# Antibody replacements against a DUF5067 domain-containing protein

The target was a DUF5067 domain-containing protein: MKYFNLFTSLVLSSFLALSSVNAAEPKAKTTQPVQQSTKTKNTQEAALSQFKKSVDIHFEERDIVVDEDNQAYVLVKYSVENKSNKSIKSLYWIAAYLYDQQMIYSQDVPLNFAQPMAPKAKITVNLRIPFNQIPEQYRTLFTHLQEPIQVYSVARNVTFADGQQINVAN

The starting antibody Fv, with its heavy chain (HC) and light chain (LC) each numbered sequentially, was: VH: EVQLVESGGGLVQPGGSLRLSCAASGFSIGRGAIHWVRQAPGKGLEWVASILTFAGETSYADSVKGRFTISADTSKNTAYLQMNSLRAEDTAVYYCARFGGYSLRRDEPWTAYWGQGTLVTVSS VL: DIQMTQSPSSLSASVGDRVTITCRASQSIGSLLAWYQQKPGKAPKLLIYSASKLASGVPSRFSGSRSGTDFTLTISSLQPEDFATYYCQQYFSYPFTFGQGTKVEIK

Co-folded model of the target and the binder:
């Protein structure tokens, strides 16, 4: 997973996703004025604010687990809260892992709920990172459970059961 | 109480092979990582290889990739370094070491335990 | 690979002197740096871990500090038993790398 350059330190240092302006521009007209980038940035900031009012994604802890098949992985525990008055059908974020402001791993987290997540509900989400998916040079860092690996949740999308959605990074 | 004891060093001709052993006591090697570090006569310390025993994941210095293999036998609480295609520049004292906590516990401080070393001499 | 540049390569000092040894990392390693003492014919002994934390049983005259990628080992009052070679080691990422060493000689 070597897309660090697409998720620069701006995204990683703030988890606000406001600097993650994706190149997935709407087929913007060539006649668009210079203010198009300013309008896009303001739209991203508004979407992020709406996302944060609706969803809280909180990293709790990480651990090392060896399963019944002798497969070792990093277990990452999050709490996810629906802060809104609507049921959530799906949620998408990027989990970014940093040490000393350097990105060492990232993971796409698309969640689709078989039963929509009720308003004001809070759930635990457990993610697994197999050690062989971690870049070899950083595997040893994940074994230091006492060292603070910073975890950021980069907001991407929440879709409510009524079909409305908040899309932060395009 | 924590001990690491290397063995298997000796004199070997270029192109030859040796297998080093690192017998551990006072902790389980299955709960962390074992490292090999070498020191050529009169020189500094050079990391050689590591194994994350609980995951079976290995890493090697570029100077030894393809020639050396690190392994562990948790039932014997022993790590090994198989050294093939030996060269004169592999002449060194080889230490096994445990860096970090030996139980992977959240509250355990980082530590470093070293064996006494075993000499490998590669010479005609 | 992360290069660890250690200086000086050697020094001579008197008992009671304050001694400072430095290491510079070629890139950020956070605080994941250890200092070792090695006496002739012996394995290295851990002095400092996490840049500044004193290992168990190590005298309080030893201390470590970090400023960015610059790391310092200080011996506040050199003792005769401190004659040794000192190494820094980064343990942030593979390959783990050591400084070249600093030989401390007692006058």
């Amino acid at each position: 997973m070597k897309y660090f350059n697409l998720f620069t330190s701006l995204v990683l240092s703030s988890f606000l996703a406001l600097s993650s302006v994706n190149a997935a521009e709407p087929k913007a007209k060539t006649t668009q004025p210079v203010q198009q980038s300013t309008k896009t940035k303001n739209t991203q900031e508004a979407a992020l604010s709406q996302f944060k009012k609706s969803v809280d994604i909180h990293f709790e802890e990480r651990d090392i687990v060896v399963d019944e098949d002798n497969q070792a992985y990093v277990l990452v525990k999050y709490s996810v809260e629906n802060k809104s008055n609507k049921s959530i059908k799906s949620l998408y974020w990027i989990a970014a892992y940093l040490y000393d402001q350097q990105m060492i791993y990232s993971q796409d987290v698309p969640l689709n709920f078989a039963q929509p997540m009720a308003p004001k509900a809070k759930i635990t989400v457990n993610l697994r990172i197999p050690f062989n998916q971690i870049p070899e040079q950083y595997r040893t860092l994940f074994t230091h459970l006492q060292e603070p690996i910073q975890v950021y949740s980069v907001a991407r999308n929440v879709t409510f059961a009524d079909g409305q959605q908040i899309n932060v990074a395009n | 109480e924590v001990q690491l004891v290397e063995s298997g060093g000796g004199l070997v001709q270029p192109g030859g092979s040796l297998r080093l052993s690192c017998a551990a006591s006072g902790f389980s090697i299955g709960r962390g990582a074992i490292h090999w570090v070498r020191q050529a006569p009169g020189k500094g310390l050079e990391w050689v290889a590591s194994i994350l025993t609980f995951a079976g994941e290995t890493s090697y210095a570029d100077s030894v990739k393809g020639r050396f293999t690190i392994s562990a036998d948790t039932s014997k609480n022993t790590a090994y370094l198989q050294m093939n295609s030996l060269r004169a520049e592999d002449t060194a004292v080889y230490y096994c070491a445990r860096f970090g906590g030996y139980s992977l516990r959240r509250d355990e401080p980082w530590t470093a335990y070293w064996g006494q070393g075993t000499l490998v001499t590669v010479s005609s | 690979d992360i290069q660890m540049t250690q200086s000086p390569s050697s020094l001579s000092a008197s008992v009671g002197d304050r001694v400072t040894i430095t290491c510079r990392a070629s890139q950020s390693i956070g605080s994941l740096l250890a200092w070792y003492q090695q006496k002739p014919g012996k394995a290295p002994k851990l002095l400092i871990y996490s840049a500044s934390k004193l290992a168990s049983g190590v005298p309080s005259r030893f201390s470590g500090s970090r400023s960015g990628t610059d790391f310092t080992l200080t011996i506040s009052s050199l003792q005769p038993e401190d004659f040794a070679t000192y190494y820094c080691q980064q343990y942030f990422s593979y390959p783990f790398t050591f400084g070249q060493g600093t030989k401390v000689e007692i006058k």

All structures and changes in binding were computed predictions, not laboratory measurements.

## Step 1: HC S59G

HC S59, in CDR-H2, formed a hydrogen bond with target E136. Its replacement by glycine was predicted to be harmless but no help, so the starting design remained the incumbent. Glycine made no steady contact, and LC F92 lost its packing on target L141. The serine's hydrogen bond apparently contributed little.

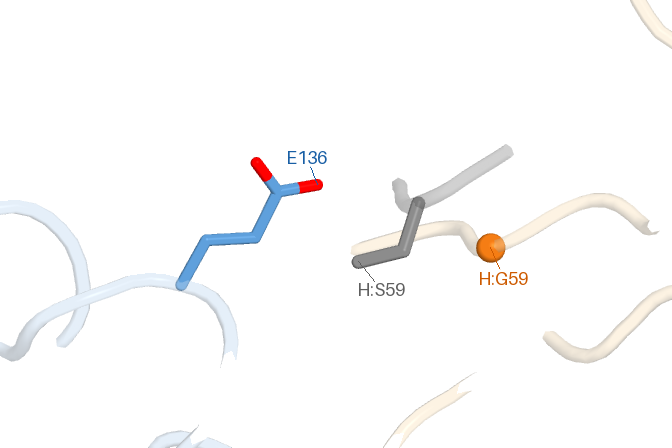
HC S59G beside target E136, with the old side chain in gray, the new residue in orange and the target in blue. Throughout, dashed lines are the polar contacts of just the one model drawn; the text goes by what most predictions agree on, which may be fewer bonds.

## Step 2: HC F54L, LC L32Q and LC Y94W

HC F54 (CDR-H2) rested against target A72, F131 and T143, and LC L32 (CDR-L1) against target Y99 and E147. LC Y94 (CDR-L3) touched target T140 and shared a backbone hydrogen bond with target Q137.

With all three replaced, predicted affinity decreased sharply, and the incumbent stayed. The antibody could not be placed reliably on the target, so there were no contacts to explain the loss or single out a replacement.

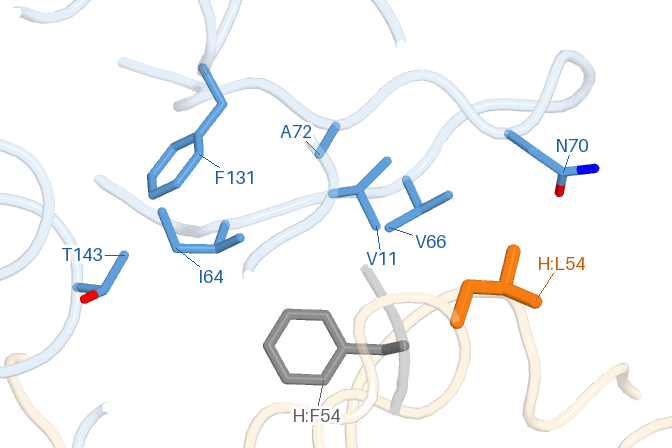
HC F54L with target V11, I64, V66, N70, A72, F131 and T143.

## Step 3: HC E108A

HC E108, in CDR-H3, used its backbone to hydrogen-bond with target Q146. The alanine variant came out ahead in the prediction and became the incumbent. The bond survived, as it needed no particular side chain. The contacts did not explain the gain, but removing a negative charge may have eased repulsion from acidic target residues such as E147.

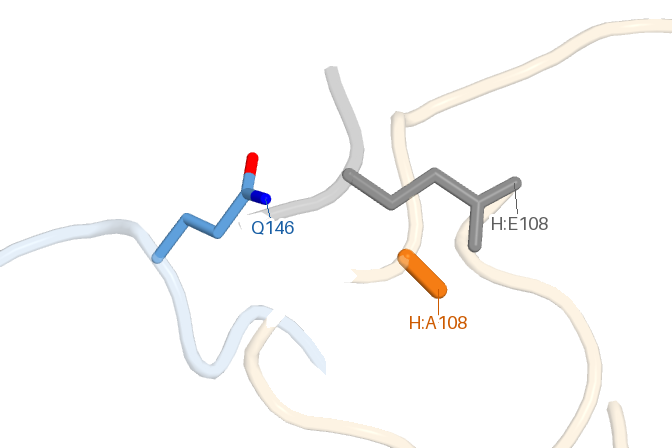
HC E108A beside target Q146.

## Step 4: HC A55L

HC A55, in CDR-H2, lay against target F131. Leucine here was predicted to destabilize the complex greatly and was not kept. It still touched F131, but HC L52 lost its packing on target F131, R139 and T143. New contacts, from HC Y102 to target T143, LC L32 to target L141 and LC Y91 to target E147, did not compensate. The extra bulk probably crowded a loop that already held HC L52 and F54.

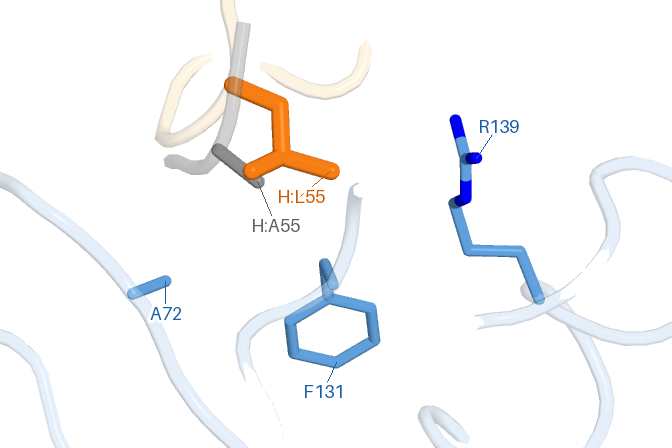
HC A55L with target A72, F131 and R139.

## Step 5: LC I29L

LC I29, in CDR-L1, only grazed target Y99 and Q102. The leucine variant fell far behind in the prediction and was dropped. No dependable binding arrangement emerged. This position often points inward and supports the loop, so a change in branching may have disturbed the shape of CDR-L1.

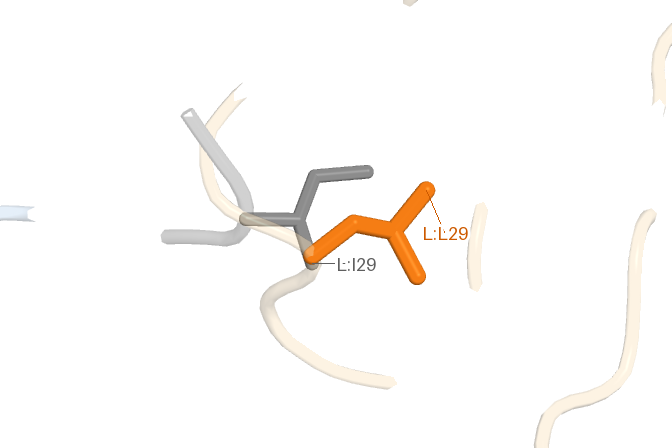
LC I29L, with no target residue near enough to be drawn.

## Step 6: HC A108M

HC A108 held the backbone hydrogen bond to target Q146. Methionine left predicted affinity about the same, and the incumbent kept alanine. The bond again persisted. Since a small and a long neutral side chain did equally well, the earlier gain probably owed more to charge than to size.

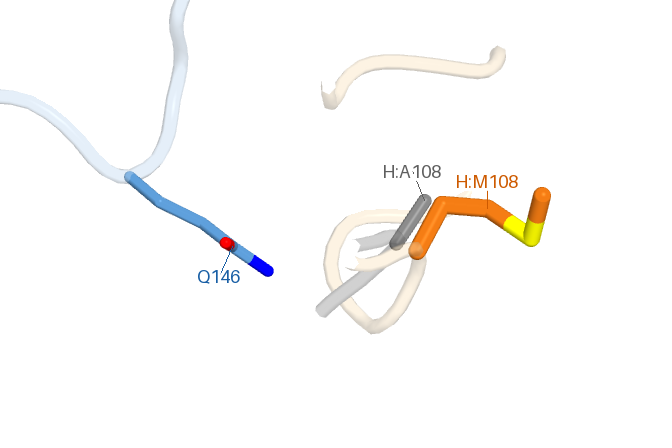
HC A108M beside target Q146.

## Step 7: HC L52D, HC F54L and LC S50R

In the incumbent's CDR-H2, HC L52 contacted target F131, R139 and T143, while HC F54 sat against target I64, A72, F131 and T143. LC S50, in CDR-L2, hydrogen-bonded with target E147. Together the replacements increased predicted affinity, and all three were carried forward.

LC R50 formed a salt bridge with target E147, lay along target Q146 and hydrogen-bonded to its backbone. CDR-H2 loosened: HC D52 just brushed target T140, and HC L54 only skimmed the phenylalanine's former partners. HC A55 lost its packing on target F131, while HC E57 lost its packing on target N132 and R139 and approached the like-charged target E136. Arginine's reach and positive charge plausibly outweighed these losses, although no variant isolated its effect.

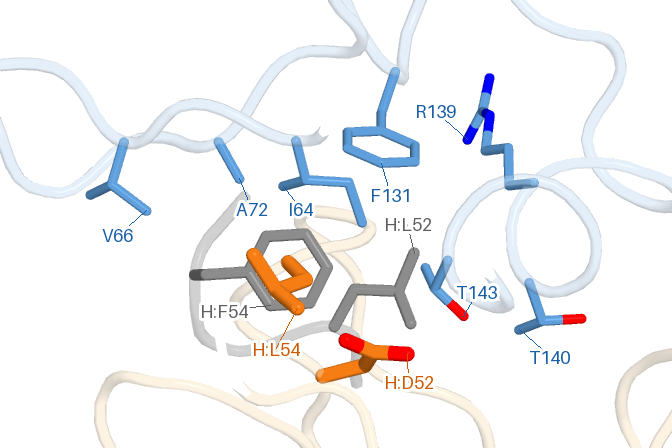
HC F54L and HC L52D with target I64, V66, A72, F131, R139, T140 and T143.

## Step 8: HC L104Y, LC R50Q and LC Y94L

HC L104, in CDR-H3, leaned on target I64, LC R50 engaged target Q146 and E147, and LC Y94 now only grazed target T140. The combination was predicted to be very harmful, and the incumbent stood.

HC Y104 reached target I64 and T143, and LC L94 stayed marginal at target T140. LC Q50 touched and hydrogen-bonded with target E147, but the salt bridge and the Q146 contacts were gone. LC F92 also left target L141. Losing the charge pair may have mattered, though the other replacements could have shared the blame.

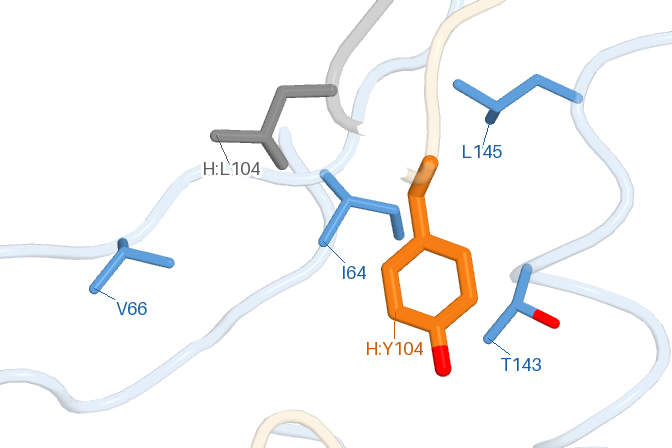
HC L104Y with target I64, V66, T143 and L145.

## Step 9: LC F96Y

LC F96, in CDR-L3, pressed against target T140. Predicted affinity decreased with tyrosine, so phenylalanine was retained. The new ring made only faint contact with T140. Its added hydroxyl probably lacked room or a hydrogen-bonding partner.

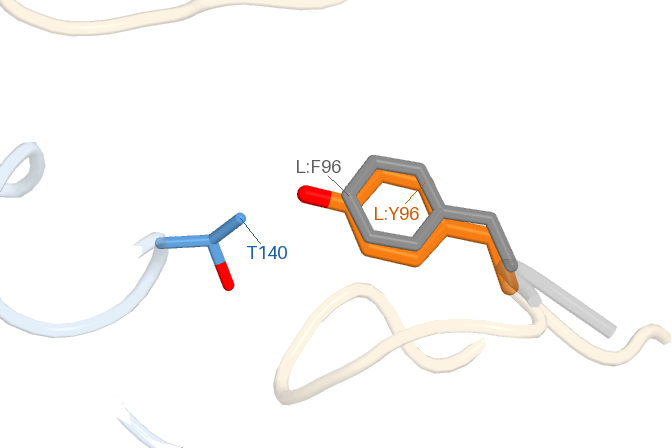
LC F96Y beside target T140.

## Step 10: HC L104A, LC Y91W and LC Y94E

HC L104 contacted target I64, while in CDR-L3, LC Y91 rested on target H144 and LC Y94 brushed target T140. The variant came out far behind in the prediction and was discarded.

HC A104 lost target I64 and scarcely reached target L145, and the salt bridge from HC R106 to target E61 disappeared. LC W91 made a backbone hydrogen bond to target H144, which HC W110 now also touched, and LC E94 hydrogen-bonded with target T140. These gains seemingly could not offset the losses in CDR-H3, but the replacements' separate effects remained unknown.

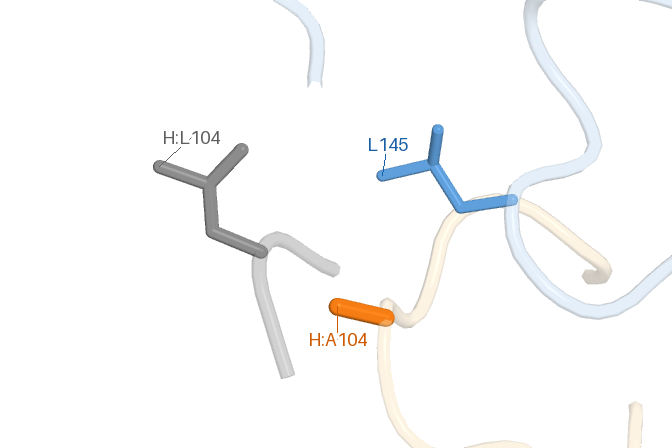
HC L104A near target L145, with the old binder laid onto the new pose.

## Step 11: HC R31E

HC R31, in CDR-H1, lightly touched target V66 and N70. Reversing its charge was predicted to be harmful, and arginine stayed. Glutamate found no lasting contact. Such light contacts hardly explained the loss, though a negative charge may have been unwelcome near the acidic residues around target V66.

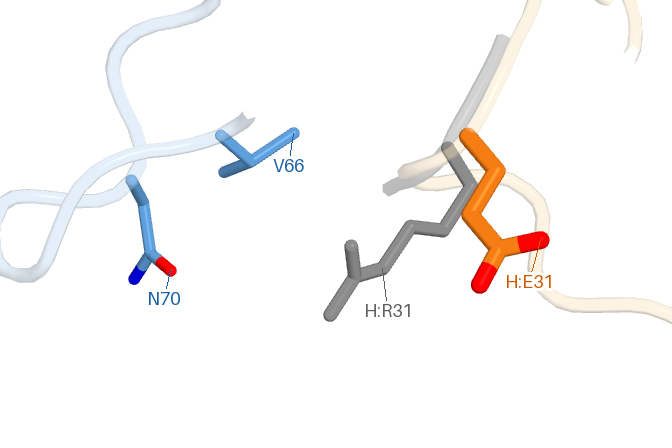
HC R31E with target V66 and N70.

## Step 12: HC L54G

HC L54 sat loosely against target I64, A72, F131 and T143. Glycine was predicted to destabilize the complex and was not adopted. It formed a backbone-to-backbone hydrogen bond with target A72, while HC Y102 settled onto target I64 and A72 and HC A55 regained target F131. However, HC L104 lost target I64, and LC R50 lost its bond to the backbone of target Q146. Even a loosely fitted leucine may therefore have helped hold the interface in position.

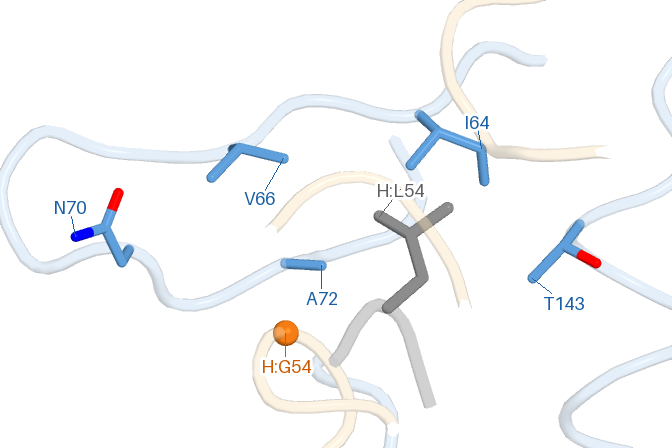
HC L54G with target I64, V66, N70, A72 and T143.

## Step 13: HC A55L

In this incumbent, HC A55 only skimmed target F131 and R139. Leucine was predicted to stabilize the complex, and the variant became the incumbent. The longer side chain packed against both residues, with no contacts lost elsewhere.

The same replacement had been predicted to be very harmful in step 4, beside HC L52 and F54. With HC D52 and L54 in their place, there was probably room for it. The value of a replacement thus depended on the rest of the design.

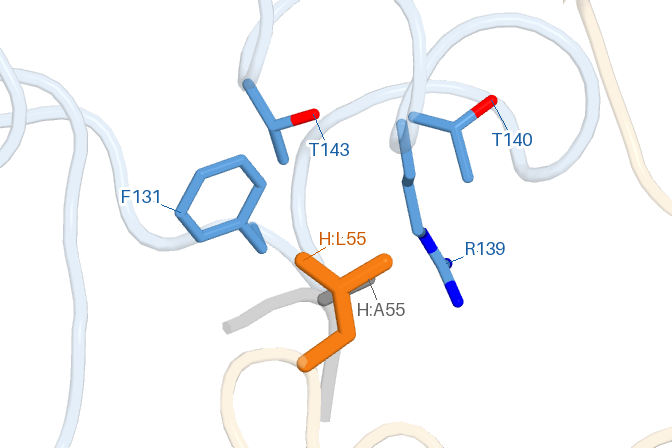
HC A55L with target F131, R139, T140 and T143.

## Step 14: LC Y91R

LC Y91 lay against target H144. With arginine, the design came out behind in the prediction, leaving the incumbent in place. LC R91 made only glancing contact with target T140 and H144. HC W110 moved onto that histidine, and HC R31 lost the packing it had by then made on target V66. A flat aromatic ring likely suited the histidine better than a flexible, charged chain did.

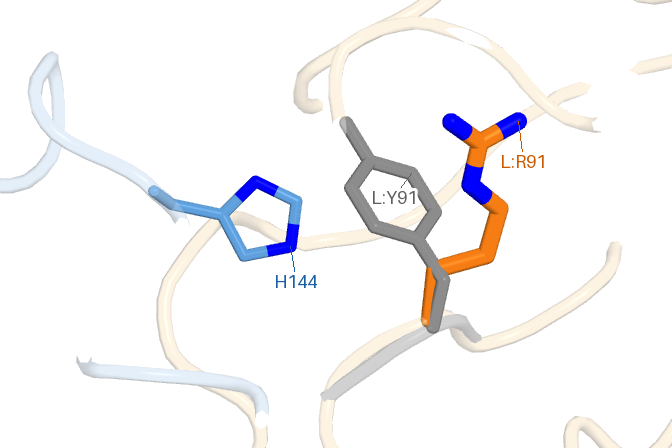
LC Y91R beside target H144.

## Step 15: LC L32F

LC L32 was now nestled against target H144 and E147. Phenylalanine caused a large decrease in predicted affinity and was rejected. The ring kept both contacts and added target L141, but HC L55 came off target R139 and LC R50 lost its bond to the backbone of target Q146. The larger side chain may have acted as a wedge, gaining local contact at the expense of the wider fit.

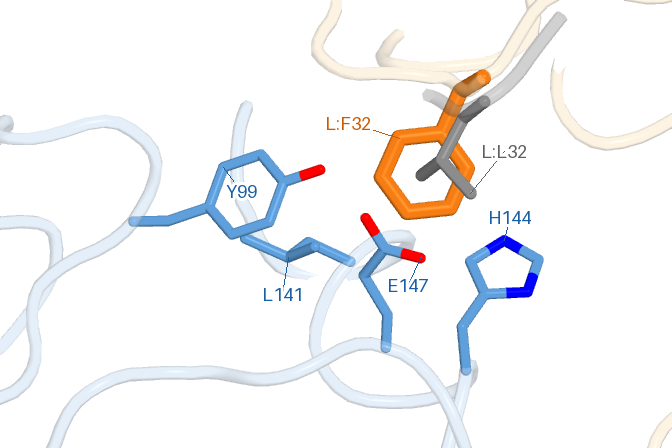
LC L32F with target Y99, L141, H144 and E147.

## Step 16: HC L54I, HC R106K and LC G30F

HC L54 rested on target A72 and T143. HC R106, in CDR-H3, formed a salt bridge with target E61, hydrogen-bonded to the backbone of target R62, and bonded through its own backbone to target Q146. LC G30, in CDR-L1, grazed target Y99 and D100. The set was predicted to be harmful, and none of it was kept.

HC I54 contacted target I64, F131 and T143, and LC F30 spread over target Y99, D100, Q102 and Y138. HC K106 kept the salt bridge and touched target L145, but lost arginine's hydrogen bonds. Further contacts appeared elsewhere, yet HC E57 lost its salt bridge to target R139, LC S28 its hydrogen bond to target D100, and HC R31 its packing on target V66. Trading polar bonds for packing may have been the cost, though no one replacement could be blamed.

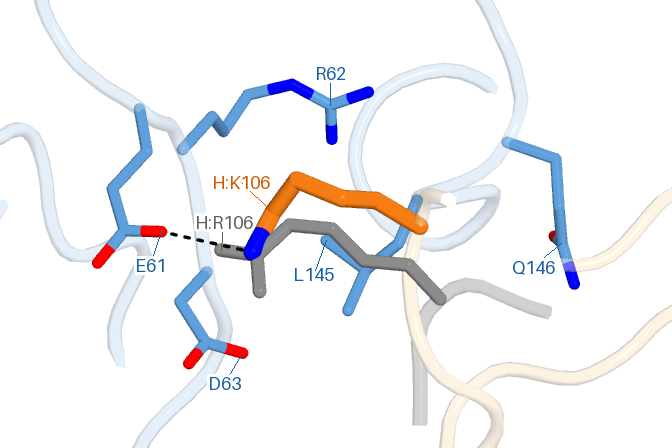
HC R106K with target E61, R62, D63, L145 and Q146.

## The resulting design

The best design was the incumbent from step 13, carrying HC L52D, F54L, A55L and E108A together with LC S50R. It came out far ahead of the start in the prediction, with a confidently modelled interface.

Its sequence was: VH: EVQLVESGGGLVQPGGSLRLSCAASGFSIGRGAIHWVRQAPGKGLEWVASIDTLLGETSYADSVKGRFTISADTSKNTAYLQMNSLRAEDTAVYYCARFGGYSLRRDAPWTAYWGQGTLVTVSS VL: DIQMTQSPSSLSASVGDRVTITCRASQSIGSLLAWYQQKPGKAPKLLIYRASKLASGVPSRFSGSRSGTDFTLTISSLQPEDFATYYCQQYFSYPFTFGQGTKVEIK

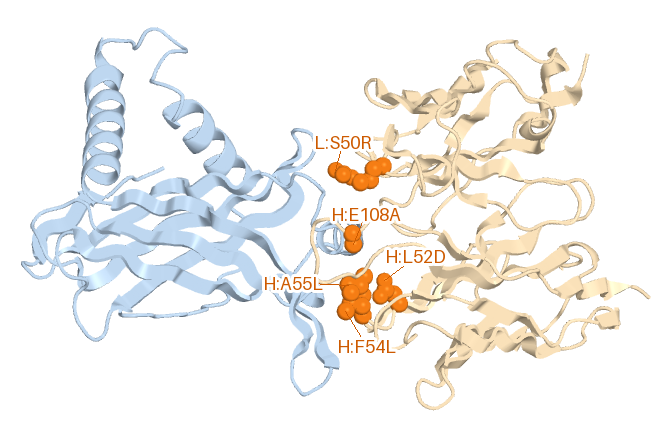
The whole final complex, with the target in pale blue, the binder in pale orange and the side chains that differ from the start as orange spheres.

## What this target wanted from a binder

The predictions favored arginines facing the target's acidic residues: HC R106 at target E61, LC R50 at target E147 and Q146, and the framework residue LC R66 at target D100, supported by a hydrogen bond from LC S28. They also favored a neutral residue at HC 108 and arginine over glutamate at HC 31. Negative charge still had a place, as HC E57 paired with target R139 and HC D52 arrived in a helpful combination.

Nonpolar contacts favored fit over bulk. Leucines served at HC 54 against target A72 and T143, at HC 55 against target F131 and R139, and at LC 32 against target H144 and E147. CDR-L3 supplied aromatic rings, with LC Y91 on target H144, LC F92 on target Y99, Y138 and L141, and LC F96 on target T140.

The predictions argued against leucine at HC 55 while HC L52 and F54 remained, glycine at HC 54, and arginine at LC 91. Replacements at HC L104 and LC Y94 appeared only in combinations that fell far behind, so their own cost stayed uncertain. Even the modest-looking LC I29L, L32F and F96Y decreased predicted affinity, which favored keeping the original side chains at those positions.